Editing a minibinder against a bacterial lysozyme

The target is a bacterial lysozyme: MAQMNIENLTSELIVDEALKLKPYHCTAGKLTIGIGRNLEDVGISTDEARYLLKNDIDRVCAQLDAALPWWRTMSERRQRVLANMCFNMGIGNSTRGLLSFRNTLASMQRGDYRAAARGMRDSSWAKQVGARAERLAKMMEEG

The starting binder is: MNAQLERILSRMSPEQQRAFLRSARAIIPVIERQGPEGRRRMLRNHFGADPNDPSFLESLKAAAA

In silico complex, binder last:
């Protein structure tokens, strides 16, 4: 007795559902993404969430490598601080996101981690995220 | 190779070592532009290196080249 061929079904569904990398509403009005994934009724699994997070961390690290090429000379704890901030606010530019922390980033580059932590605590971002910013500033200071 | 640099690298996989050395290449010009106090601070605080070790920075430059 033959079993259903998963590879054939996969190919057929990719054609029938199409690949959509941004959310859209299907004909039934449900928020949908990817190859027919109903986000409202199905959502995502824990394993899928972890896979997305891994990819997002890789993207963040690539952004940091490009914009702050020195960042891996810091301790691994301090590297996690930068990655967390970039994940939270985006890499940005001179006026928004992580790259707008011009003086704070310069302090990190020079190894002045107490000054960097002060810059983090004094930011509008710190007011917005509260305890998260204090924890990260403490990690930056302590290394 | 300088002993302090060997200790730093020994904690890393080969892939991590390559990424670290690329970052070192980027920071070395910054270190070299510092006055004596800034250089000592950066060597101590970035690398945990004895800032008076005359061979650490030269070994780092050679490894990052």

Every structure and every effect on binding described here is a computed prediction, not a laboratory measurement.

Problem. Would A3->P, in the binder's first helix, be predicted to help or hurt the interaction?

Solution. Help, and this variant becomes the current lead. Neither alanine nor proline makes steady contact with the target, so the interface does not explain the gain. Proline often fits the first turn of a helix and may steady the binder there.

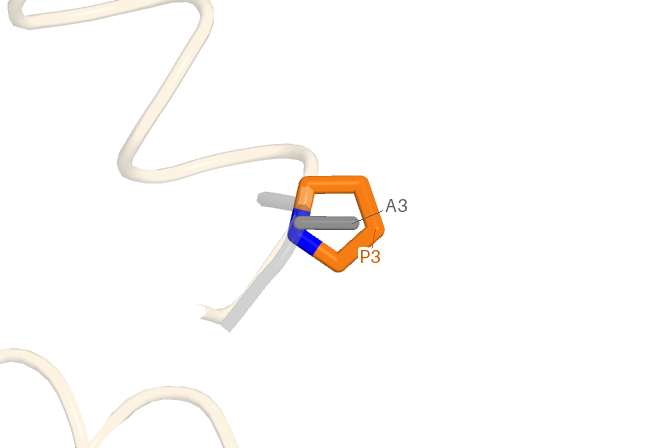
A3->P, with the old side chain gray and the new one orange; target residues, blue in these close-ups, are too distant to appear. In every panel, a dashed line is a polar contact in that particular model; only those that persist from model to model count as bonds in the text.

Problem. Does S23->E, in the binder's second helix, improve predicted binding?

Solution. No, it makes it far worse. Serine hydrogen-bonds to the backbone of target P69 and R72 while resting against W70 and R72. With glutamate, the model cannot place the binder reliably. The longer side chain probably does not fit, and its carboxylate cannot donate a hydrogen bond to a backbone carbonyl.

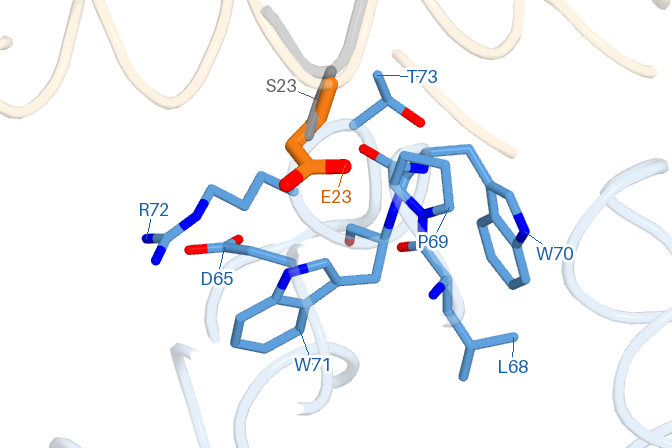
S23->E laid onto the earlier design's pose, near target P69, W70, R72 and T73.

Problem. With N52->D in a binder loop, would the model expect a firmer hold on the target?

Solution. No, a less firm one. Neither residue touches the target consistently, so the contacts offer no explanation. The lead keeps its asparagine.

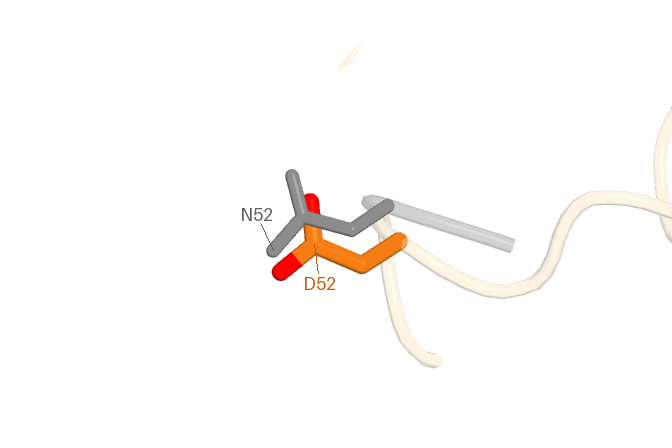
N52->D, with no target residue near enough to draw.

Problem. In predicted binding, is F47->Y, in the binder's third helix, an improvement or a regression?

Solution. A large regression. Phenylalanine lies against target T73, whereas the tyrosine variant has no dependable binding pose. The only addition is a hydroxyl, which suggests that this spot lacks either the room or a partner for a polar group.

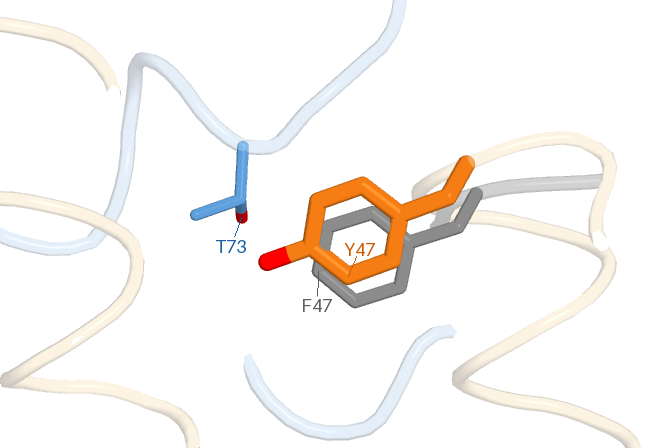
F47->Y beside target T73.

Problem. Is predicted binding worse or better with S23->P?

Solution. Much worse. No convincing complex emerges. Proline has no hydroxyl to replace serine's bonds to the backbone of target P69 and R72, and in the middle of a helix it may also introduce a kink.

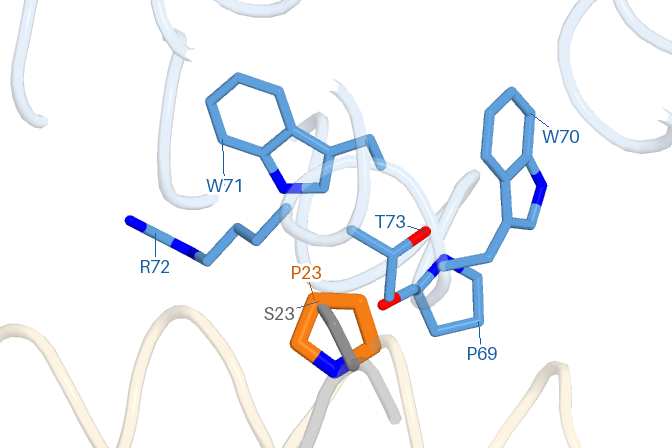
S23->P laid onto the earlier design's pose, near target P69, W70 and R72.

Problem. Assume S23->T is introduced. Is binding predicted to drop?

Solution. Yes, steeply. Threonine keeps a hydroxyl, yet the model again fails to settle on a pose. Its extra methyl group may crowd target W70 and R72 or turn the hydroxyl away from its backbone partners. This position seems to need serine's small size as well as its chemistry.

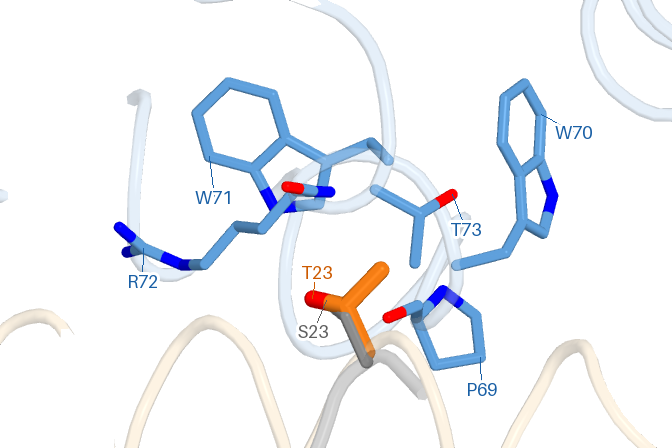
S23->T laid onto the earlier design's pose, near target P69, W70 and R72.

Problem. Would A26->I, in the second helix, help or hurt the modelled interaction?

Solution. Hurt. Isoleucine meets target P69 and W70 just as alanine does, but other contacts shift. Binder H46 loses its hydrogen bonds to the backbone of target M108 and Q109 and gains one to the backbone of T73. Binder N45 leaves target G111 and bonds through its own backbone to R78, while binder I27 picks up target Q109. The extra bulk plausibly nudges the binder into a poorer seat.

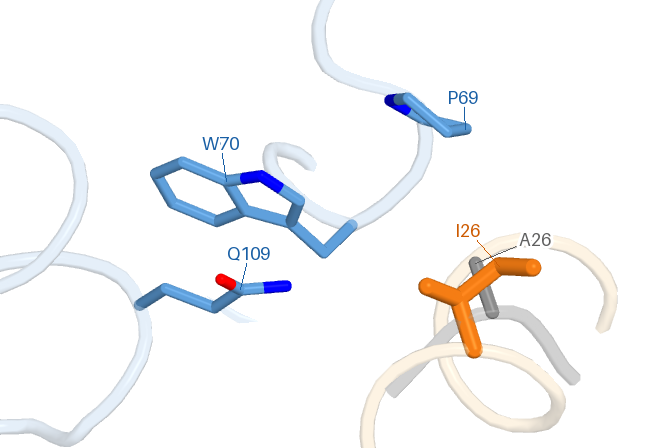
A26->I with target P69, W70 and Q109.

Problem. Does I27->F, also in the second helix, improve computed binding?

Solution. No, it makes it much worse. Isoleucine nestles against target W70 and T73, and with phenylalanine the binder's placement becomes uncertain. Both are hydrophobic, so shape is the likely problem: a broad, rigid ring may not fit where a branched chain does.

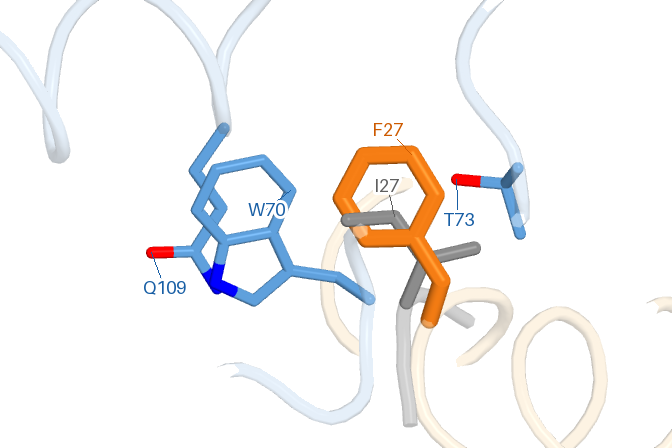
I27->F with target W70, T73 and Q109.

Problem. If the second helix carried A24->V, would the binder be expected to hold on more firmly?

Solution. Yes, much more firmly, and this variant becomes the current lead. Valine, like alanine, only grazes target T73. Nearby, binder H46 now packs against T73 and binder F20 no longer does. These small changes hardly explain so large a gain, though valine may improve how the binder's own helices fit together.

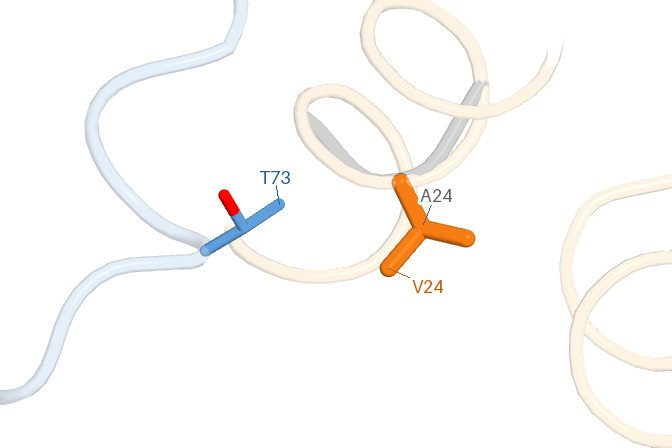
A24->V beside target T73.

Problem. Is the A26->P variant a predicted improvement or a regression relative to the current lead?

Solution. A severe regression. Alanine sits against target P69 and W70, but proline leaves the model without a trustworthy pose. Proline cannot donate the backbone hydrogen bond a helix needs, so it probably distorts the stretch that also carries binder S23 and I27.

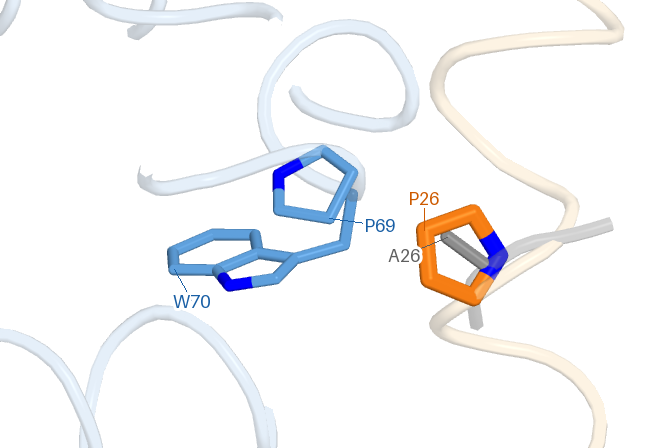
A26->P laid onto the earlier design's pose, near target P69 and W70.

Problem. Is binding expected to be worse or better with R22->F, in the second helix?

Solution. Worse. Arginine only brushes target P69, and phenylalanine brushes P69 and D65 without settling against either. The edit probably leaves a greasy ring exposed at the rim, where a charged side chain is comfortable in water.

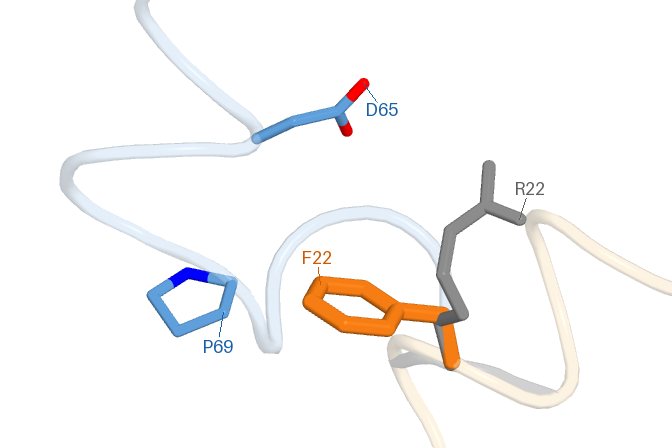
R22->F with target D65 and P69.

Problem. Suppose A26->R is introduced. Is binding predicted to fall?

Solution. Yes, it is predicted to fall. Arginine keeps alanine's contact with target P69 but loses the one with W70. Taken with isoleucine and proline, this suggests that the position suits a small, helix-friendly residue that lets the two surfaces come close.

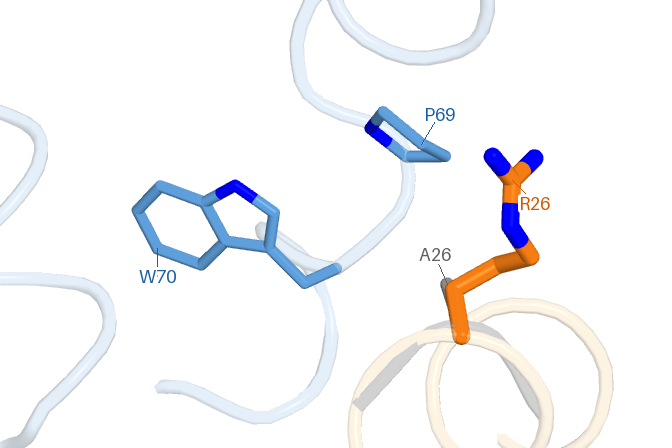
A26->R with target P69 and W70.

Problem. Would A19->K, in the second helix, be expected to help or hurt?

Solution. Help, and this variant becomes the current lead. Lysine lies against target R72 as alanine does, now bringing two positive charges close, and binder H46 stops packing against target T73. Neither change accounts for the gain. Perhaps lysine's long hydrocarbon stem covers more of R72 while its charged tip reaches water.

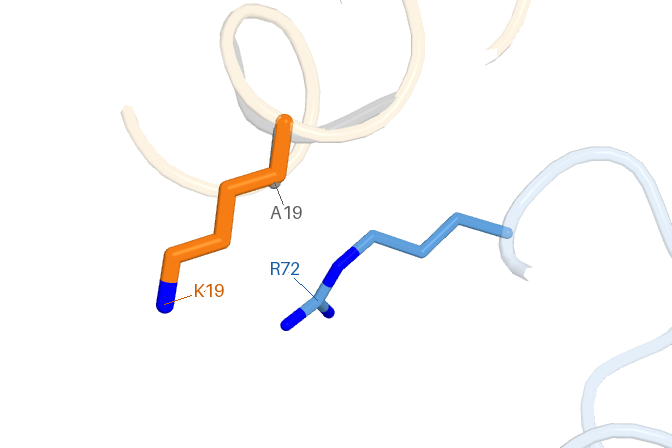
A19->K beside target R72.

Problem. Does F47->L improve predicted binding?

Solution. No, it makes it far worse. Leucine still touches target T73, and binder H46 regains its packing there, so the contacts do not show the cause. Since tyrosine also fares badly, the position may need phenylalanine's particular size and flat, nonpolar ring, possibly to support the binder's own fold.

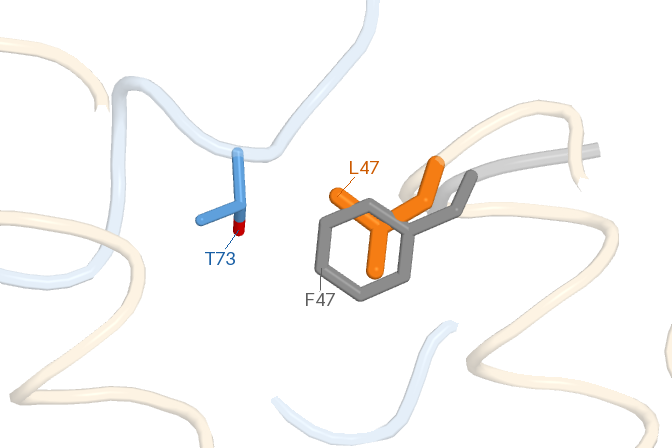
F47->L beside target T73.

Problem. With S23->F, would the modelled binder grip the target more firmly?

Solution. No, far less firmly. The model finds no credible docking arrangement. Phenylalanine cannot make serine's hydrogen bonds to target P69 and R72, and its ring is probably much too large for the space beside W70.

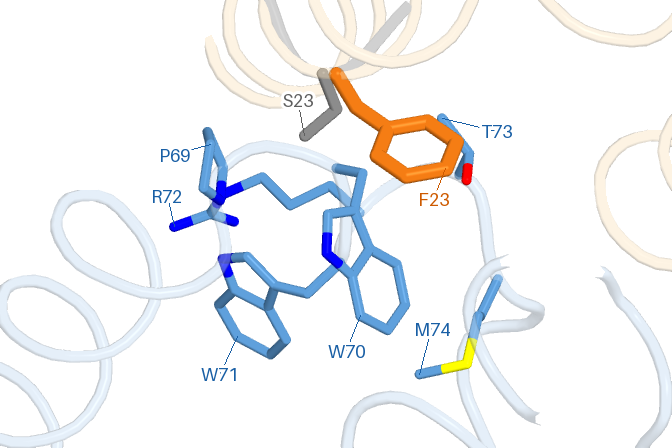
S23->F laid onto the earlier design's pose, near target P69, W70, R72 and M74.

Problem. Now that the current lead carries V24 and K19, is S23->E a predicted improvement or a regression?

Solution. A large regression, as before. Serine's bonds to the backbone of target P69 and R72 again give way to an unreliable pose. Even with positive charge close by on binder K19 and target R72, glutamate apparently cannot make up for a poor fit.

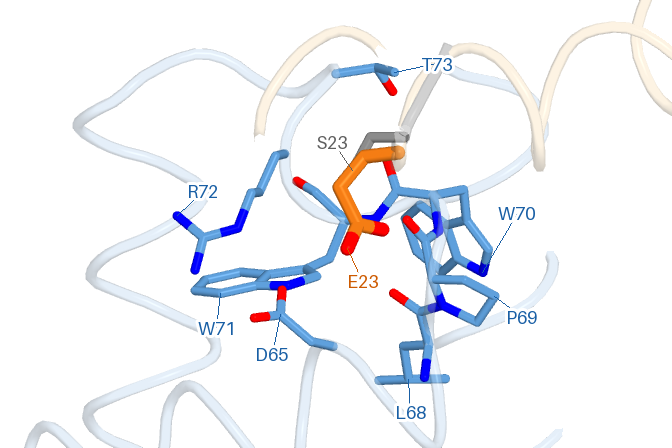
S23->E laid onto the earlier design's pose, near target D65, P69, W70 and R72.

The best design overall carries A3->P, A24->V and A19->K. It is predicted to bind far better than the starting binder, with a confidently modelled interface.

Its sequence is: MNPQLERILSRMSPEQQRKFLRSVRAIIPVIERQGPEGRRRMLRNHFGADPNDPSFLESLKAAAA

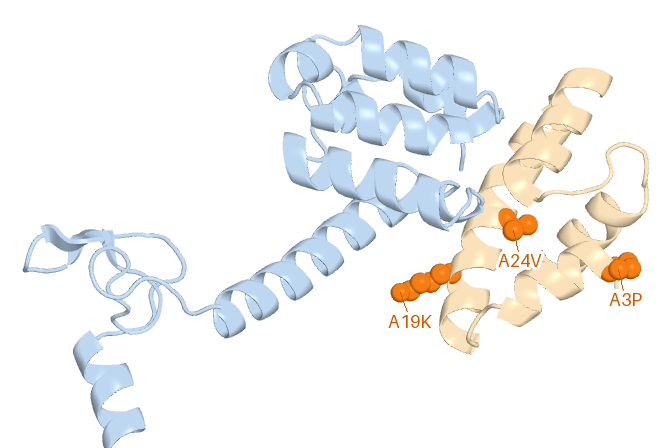
The final complex, with the target pale blue, the binder pale orange and the side chains that differ from the start as orange spheres.

What does this target want from a binder? Along the binder's second helix, the predictions favor a close fit to target P69, W70, R72 and T73. That means serine at 23 to hydrogen-bond with the target backbone, a small alanine at 26, and isoleucine rather than phenylalanine at 27. They also favor valine at 24, lysine at 19 and, away from the interface, proline at 3, though the contacts do not establish why.

On the third helix, the predictions favor phenylalanine at 47 against target T73. Binder H46 hydrogen-bonds to target T73 and Y113 and to the backbone of M108 and Q109, while binder R41 and N45 bond to the backbone of target R110 and G111, respectively. Binder M42 rests on target R110, and V30, from the second helix, on Q109. These five positions are never edited, so their ideal side chains remain untested.

The predictions argue against added bulk at binder positions 23, 26 and 27, proline within the second helix, tyrosine or leucine at 47, phenylalanine at 22 and aspartate at 52. Above all they favor matching shape at the center of the interface, where even one extra methyl or hydroxyl group can cost the modelled binder its pose.